# Editing a helical minibinder against a Roseovarius DUF6455 protein

A tyrosine sits amid the site addressed here on the DUF6455 domain-containing protein from Roseovarius. Around it lies a largely helical surface that mixes aromatic and aliphatic side chains with arginines. The binder is a 90-residue minibinder that meets this surface with its first two helices. All structures and changes in binding described here come from computation, not experiment.

Target sequence: MPPLGDMRRHYWLVLDMARLAGVDLVAAFRDGRIDNKSWAAMVASCRMCGDVEACKDCLQDRSVGGEPPSGCRNRAKFTWLREEQKATIS

Starting binder: GPEEEKAKLAEEIAGLKLRIASLGRKTKAAVKNKDKAAMKETLSNLKFNQELLKSYIKDLKDSDNEEAKAILRSLSRDVNSYIKRIEKAA

The predicted pose of the binder on its target:
């Protein structure tokens, strides 16, 4: 099993990838849409990622509303949170 | 830019404050109710944030952002206190 990635680096990647996907994770927690277990799971999943370079390439685009790479373990979670967020805002 | 980095750090800290406050409330409830399952889950989440805070404090040790450093150290003390409280009750 490869060693897990740095905690803060992957925390940052989760925040940046959520931002790319149009998701405000802080607001999601404040609103009760995710909890501490969900947050820890997202970071742990990101730390197990085998393709950080695909993530970095995707983040270089910096566009809001982009799509996480297909190999992102958090892709489905970000999609779900984005759709929930859109329903609340509109 | 430096303003963007400062804004990102503030967002990271705001999220940490919310999650750690939530974990404090969960610690108190789990101990009061002698709920061993909740203690185990809360301890796991506390240890996640303990590791994350250690990484922040290490990364920011040379930063001139004294407000952020003070908040992060305070949050670290809170997390350590909650861990000790669960361990004493378990």
């Amino acid at each position: 099993m490869p060693p897990l990635g740095d905690m803060r680096r992957h925390y940052w990647l989760v925040l940046d990838m959520a931002r790319l996907a149009g998701v405000d994770l802080v607001a999601a927690f404040r609103d009760g849409r995710i909890d501490n277990k969900s947050w820890a799971a997202m970071v742990a999943s990101c730390r197990m990622c085998g393709d950080v370079e695909a993530c970095k390439d995707c983040l270089q685009d910096r566009s809001v509303g982009g799509e996480p790479p297909s190999g992102c373990r958090n892709r489905a979670k970000f999609t779900w949170l984005r759709e929930e967020q859109k329903a609340t805002i509109s | 830019g430096p303003e963007e980095e400062k804004a990102k750090l503030a967002e990271e800290i705001a999220g940490l404050k919310l999650r750690i406050a939530s974990l404090g409330r969960k610690t108190k409830a789990a101990v009061k109710n002698k709920d061993k399952a909740a203690m185990k889950e809360t301890l796991s989440n506390l240890k996640f944030n303990q590791e994350l805070l250690k990484s922040y404090i290490k990364d920011l040790k040379d930063s001139d952002n004294e407000e952020a450093k003070a908040i992060l150290r305070s949050l670290s003390r809170d997390v350590n206190s909650y861990i000790k409280r669960i361990e004493k009750a378990a």

Each variant is made from the running best and compared with it.

## 1. Asn49→Tyr

Binder Asn49, on helix 2, only grazes target Asn36. The edit is expected to hurt, and the starting design remains the running best. The variant has no reliable modelled placement on the target. A tyrosine ring may need more room than this position offers.

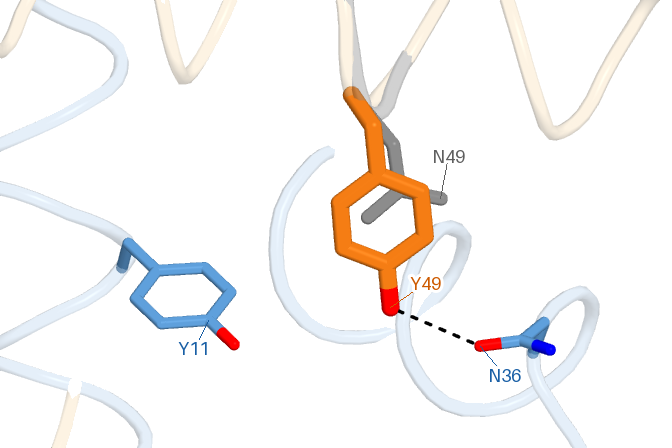
Binder Asn49→Tyr near target Tyr11 and Asn36, with the old side chain gray, the new one orange and target residues blue. In every panel, a dashed line is a polar contact in that particular model; the text follows the consensus of the predictions, so the two can differ.

## 2. Leu52→Met

Binder Leu52, on helix 2, rests against target Met7, Arg8 and Tyr11. Methionine is predicted to weaken binding and is not kept. The complex cannot be modelled with confidence. Both residues are nonpolar, so leucine's compact, branched shape may suit this spot better than a flexible chain.

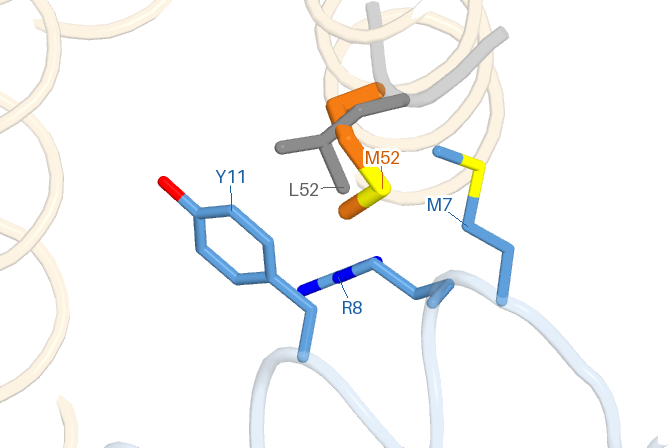
Binder Leu52→Met with target Met7, Arg8 and Tyr11.

## 3. Ala14→Ile/Asn45→Leu

Binder Ala14, on helix 1, has no lasting contact with the target, while Asn45, on helix 2, lies against target Asn36. Together the edits are expected to help, and both enter the running best.

Ile14 just reaches target Val26, and Leu45 covers target Asn36 and Lys37. Binder Glu41 gains a salt bridge to that lysine. Around target Tyr11, binder Glu12 adds a hydrogen bond and Phe48 makes contact, while binder Arg19 packs less closely. Added nonpolar contact plausibly accounts for the gain, but neither edit can be credited alone.

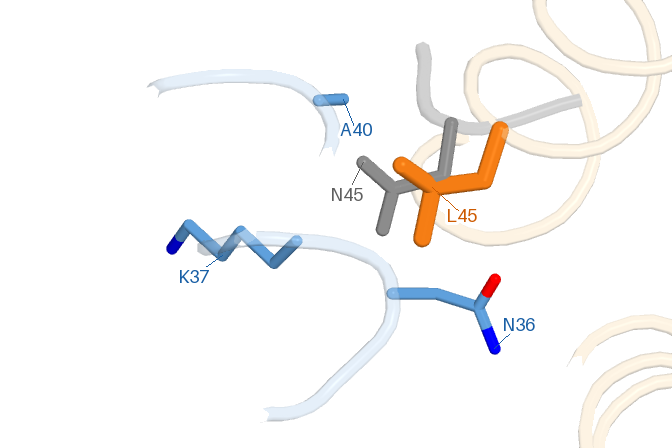
Binder Asn45→Leu with target Asn36, Lys37 and Ala40.

## 4. Arg19→Leu

Binder Arg19, on helix 1, hydrogen-bonds to target Tyr11, lies against target Phe29, Asn36 and Trp39, and has a backbone hydrogen bond with Asn36. Leucine is predicted to strengthen binding and is carried forward.

Leu19 keeps the packing against Phe29, Asn36 and Trp39 without the side-chain hydrogen bond. Binder Glu12 and Leu16 now form backbone hydrogen bonds with target Tyr11, and Glu12 pairs with target Arg8, although some other contacts with Tyr11 and Leu15 of the target lapse. Leucine probably fills this aromatic hollow without the cost of burying a charge.

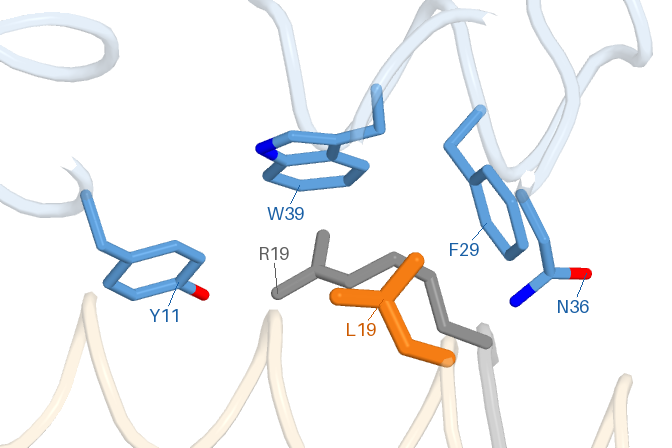
Binder Arg19→Leu with target Tyr11, Phe29, Asn36 and Trp39.

## 5. Leu45→Phe/Tyr56→Leu

On binder helix 2, Leu45 touches target Asn36 and Lys37, and Tyr56 touches target Arg8 and Tyr11. The pair of edits is predicted to weaken binding greatly, and neither is retained. No dependable binding arrangement emerges. A ring at 45 could crowd the interface, or removing the ring at 56 could leave a gap; this variant cannot separate the two.

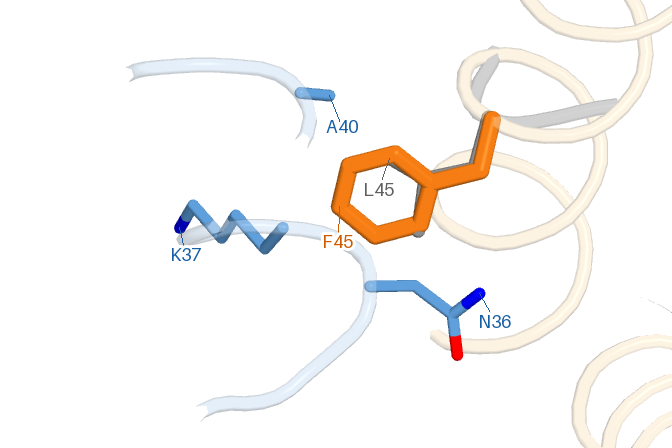
Binder Leu45→Phe with target Asn36, Lys37 and Ala40, the variant superimposed on the earlier design's pose.

## 6. Tyr56→Phe

Binder Tyr56 sits against target Arg8 and Tyr11, and this edit removes only its hydroxyl. It is expected to help greatly, and Phe56 joins the running best.

The ring keeps the same neighbors. Binder Ile14 settles onto target Val26 and binder Glu11 onto target Trp12, while binder Glu51 leaves target Met7 and binder Lys8 nears the like charge of target Arg8. The hydroxyl may have been shielded from water without a good partner, though the contacts alone do not explain so large a gain.

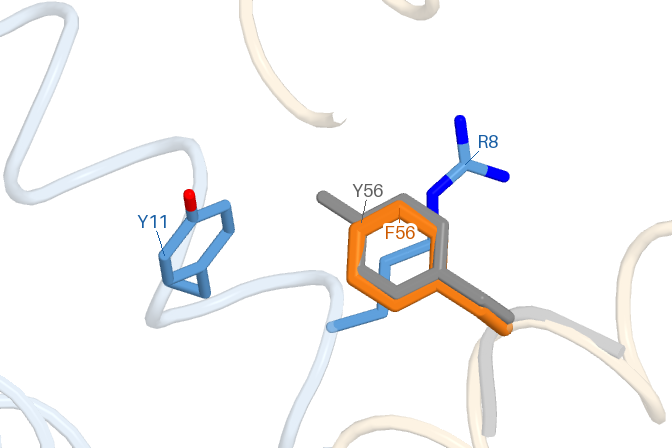
Binder Tyr56→Phe with target Arg8 and Tyr11.

## 7. Leu23→Asn/Phe48→Gln

Binder Leu23, on helix 1, contacts target Asn36, and Phe48, on helix 2, spans target Met7, Ala40 and Val43. These edits are expected to hurt, so the running best stands.

Asn23 hydrogen-bonds to target Asn36, but binder Ser22 loses its own bond to that residue. Gln48 reaches only Met7, and the salt bridge from binder Glu41 to target Lys37 disappears. Uncovering the nonpolar Ala40 and Val43 is a likely cost, although either edit could be responsible.

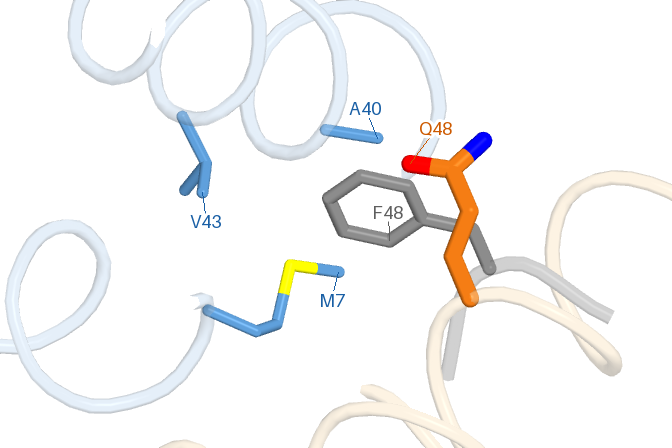
Binder Phe48→Gln with target Met7, Ala40 and Val43.

## 8. Asp59→Phe

Binder Asp59, on helix 2, lies against target Arg8 and forms a salt bridge with it, close to the negative target Asp6. Binding is predicted to weaken sharply with phenylalanine, which is discarded.

Phe59 still touches Arg8 but cannot pair with its charge. Binder helix 1 also loses contacts with target Trp12, Val26 and Arg30. The salt bridge appears to be worth more than relief from the repulsion with Asp6.

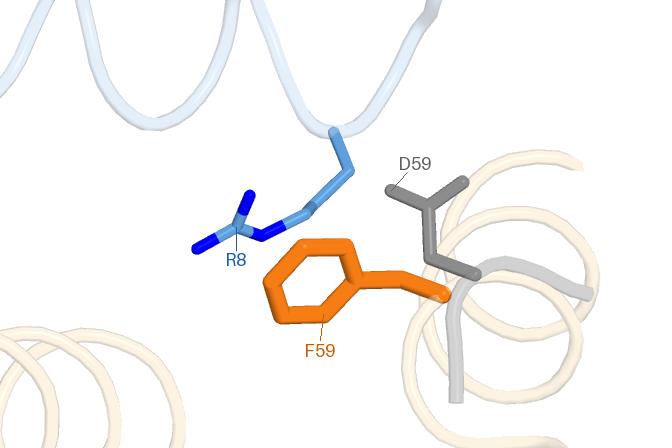
Binder Asp59→Phe with target Arg8.

## 9. Glu11→Arg

Binder Glu11, on helix 1, leans on target Trp12 and forms a salt bridge with target Arg19. Reversing its charge is expected to hurt badly, and glutamate stays. The model finds no trustworthy placement for this variant. The likely cause is that an attraction to target Arg19 becomes a repulsion.

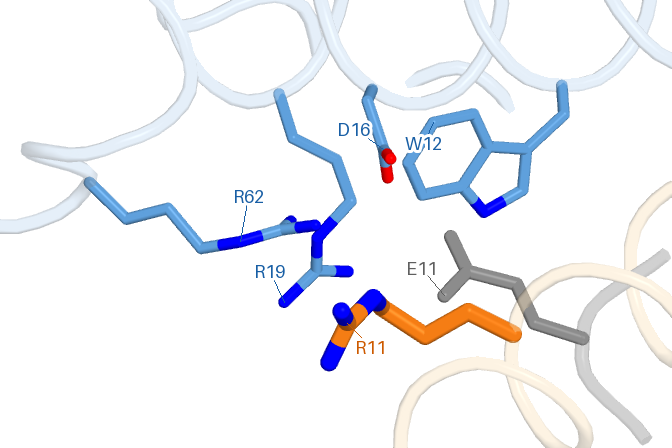
Binder Glu11→Arg with target Trp12, Asp16, Arg19 and Arg62.

## 10. Leu23→Phe

Binder Leu23 rests on target Asn36. Phenylalanine here is predicted to weaken binding severely and is not adopted. How the variant would sit on the target is uncertain. Binder Leu19, Ser22 and Leu45 also gather around Asn36, so there may be too little space for a ring.

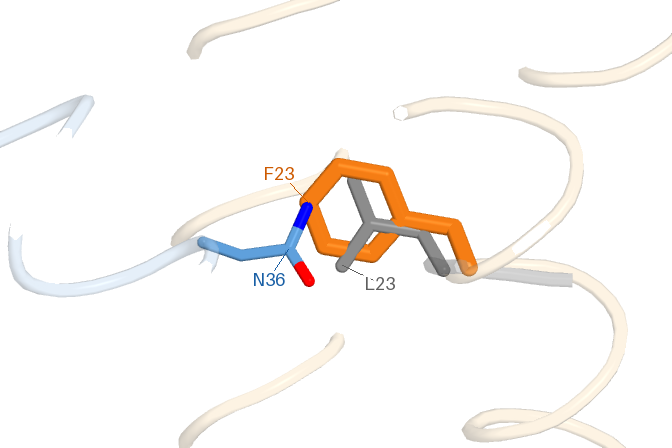
Binder Leu23→Phe with target Asn36, the variant superimposed on the earlier design's pose.

## 11. Phe48→Trp

Binder Phe48 covers the patch formed by target Met7, Ala40 and Val43. Tryptophan leaves predicted binding about the same, and the running best keeps phenylalanine. Trp48 touches the same residues, and binder Glu51 regains contact with target Met7. The patch seems to accommodate a larger ring without rewarding it.

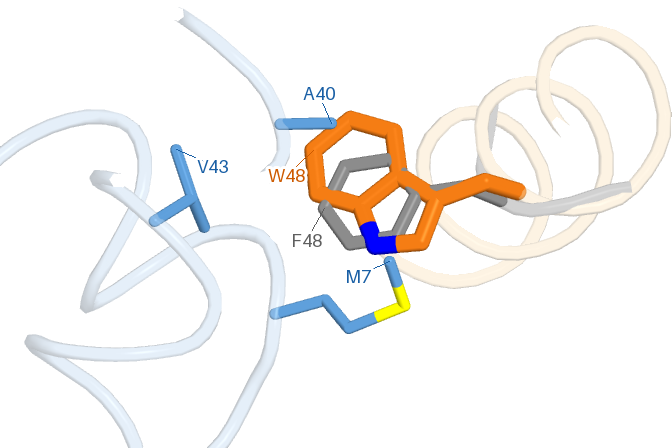
Binder Phe48→Trp with target Met7, Ala40 and Val43.

## 12. Lys26→Arg

Binder Lys26, on helix 1, makes only glancing contact with target Asn36. The edit is expected to make little difference and is not carried forward. Arg26 brushes target Asn36 and Lys37, while binder Leu19 loses its packing against Asn36. Exchanging one long, positive side chain for another probably matters little at the rim of the interface.

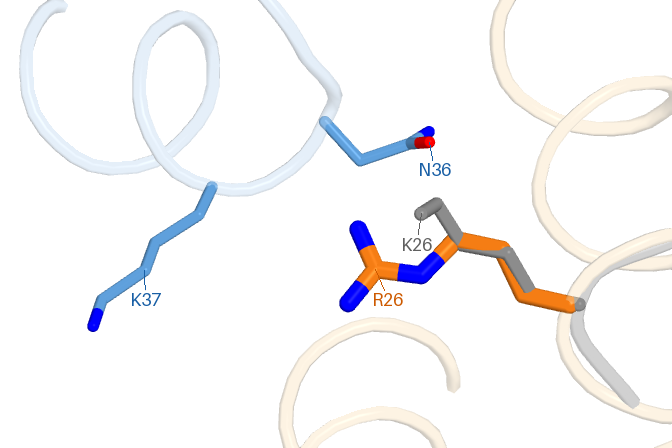
Binder Lys26→Arg with target Asn36 and Lys37.

## 13. Leu16→Phe

Binder Leu16, on helix 1, nestles against target Tyr11 and shares a backbone hydrogen bond with it. The edit is predicted to weaken binding by a wide margin, so leucine remains.

Phe16 still touches Tyr11, but the hydrogen bond is gone. The larger ring may disturb the close approach of helix 1 to the tyrosine. Binder Lys8 moves away from the like charge of target Arg8, which evidently does not compensate.

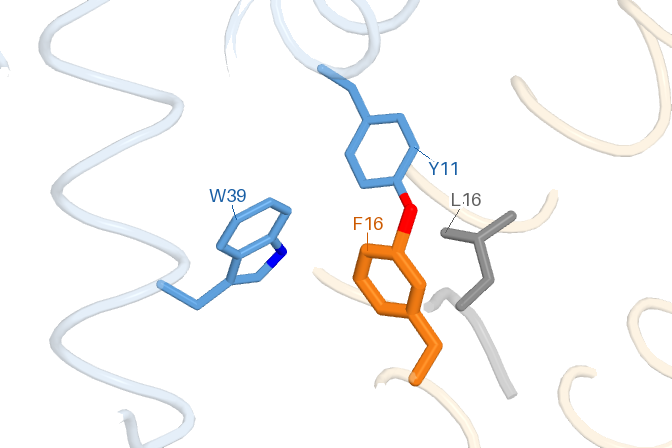
Binder Leu16→Phe with target Tyr11 and Trp39.

## 14. Lys8→Val/Phe48→Tyr

Binder Lys8, on helix 1, touches target Trp12 near the positive target Arg8, while binder Phe48 lies over target Met7, Ala40 and Val43. Predicted binding is essentially unchanged, and neither edit is kept.

Val8 retains the Trp12 contact without the charge repulsion, Tyr48 covers the same patch, and binder Glu51 again reaches target Met7. Both positions appear tolerant, although opposing effects could be cancelling.

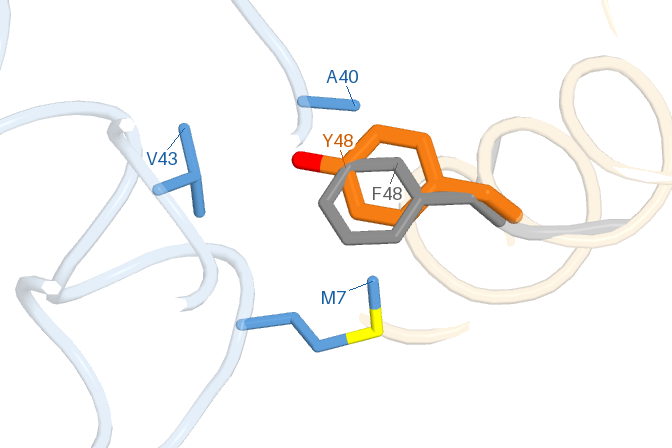
Binder Phe48→Tyr with target Met7, Ala40 and Val43.

## 15. Glu11→Asp/Glu12→Asn

On binder helix 1, Glu11 touches target Trp12 and pairs with target Arg19. Glu12 pairs with target Arg8, lies along target Tyr11 and Trp12, and has a backbone hydrogen bond with Tyr11. The combination is expected to hurt substantially and is set aside.

The binder shifts, and neither edited residue retains its salt bridge. Asp11 touches target Val26, while Asn12 stays by Tyr11 and Trp12 and hydrogen-bonds to the tyrosine. Binder Leu16 loses Tyr11 altogether. New contacts, including a salt bridge from binder Lys8 to target Asp16, seem not to make up for the lost arginine pairings. The share of each edit is unknown.

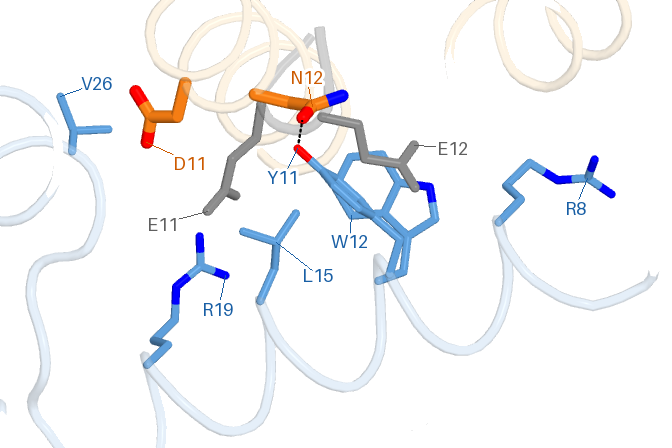
Binder Glu11→Asp/Glu12→Asn with target Arg8, Tyr11, Trp12, Leu15, Arg19 and Val26.

## 16. Glu12→Asp

Binder Glu12 contacts target Arg8, Tyr11 and Trp12, and this edit shortens it by one carbon while preserving its charge. It is predicted to weaken binding greatly, leaving the running best unchanged. The variant yields no reliable model of the complex. Charge alone seems insufficient: glutamate's length probably lets it lie along the aromatic rings and still reach Arg8. Aspartate is also less favorable in a helix.

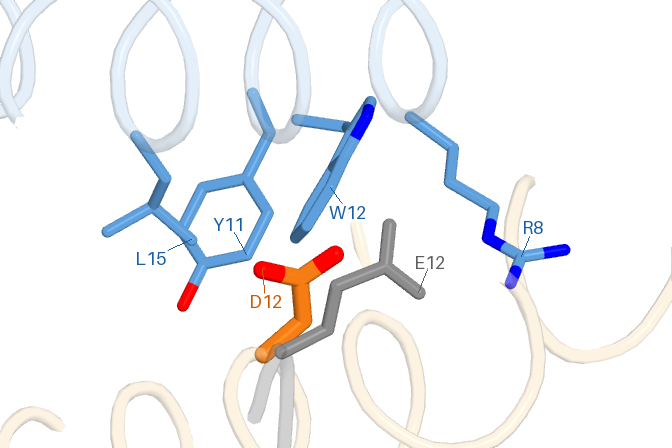
Binder Glu12→Asp with target Arg8, Tyr11, Trp12 and Leu15, the variant superimposed on the earlier design's pose.

## The final design

The overall best is variant 6, which carries Ala14→Ile/Arg19→Leu/Asn45→Leu/Tyr56→Phe. Its interface is modelled with confidence, and it is predicted to bind far better than the starting design.

Final binder: GPEEEKAKLAEEIIGLKLLIASLGRKTKAAVKNKDKAAMKETLSLLKFNQELLKSFIKDLKDSDNEEAKAILRSLSRDVNSYIKRIEKAA

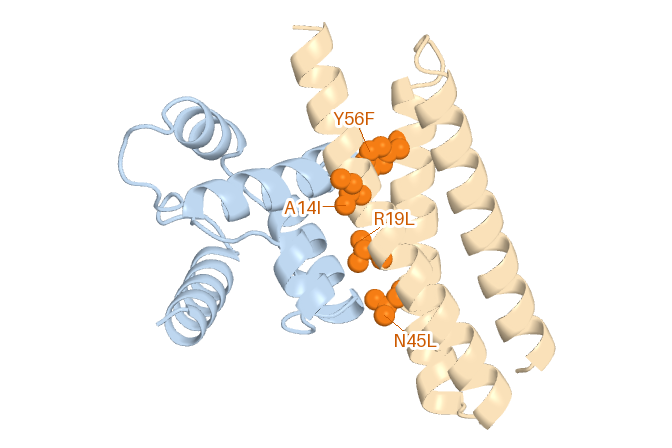
The whole final complex, with the target pale blue, the binder pale orange and side chains that differ from the start as orange spheres.

## What the predictions favor

The predictions favor a closely fitted nonpolar center. Target Tyr11 is best served by binder Leu16, Leu52 and Phe56, with no hydroxyl on that last ring. Leucine is preferred to arginine at binder position 19, beside target Phe29 and Trp39. Ile14 and Leu45, favored as a pair, extend the contact to target Val26 and Lys37. Binder position 48 appears to want an aromatic ring over target Met7, Ala40 and Val43, but accepts more than one kind.

Around that center, the predictions favor acidic residues facing the target's arginines: binder Glu11 for Arg19, and binder Glu12 and Asp59 for Arg8. Position 12 needs glutamate's length as well as its charge. Binder position 26, and probably 8, allow more freedom.

The changes to avoid are removing or reversing those acidic charges, placing aromatic rings at binder positions 16, 23 or 49, replacing Leu52 with methionine, and making positions 23 and 48 polar together.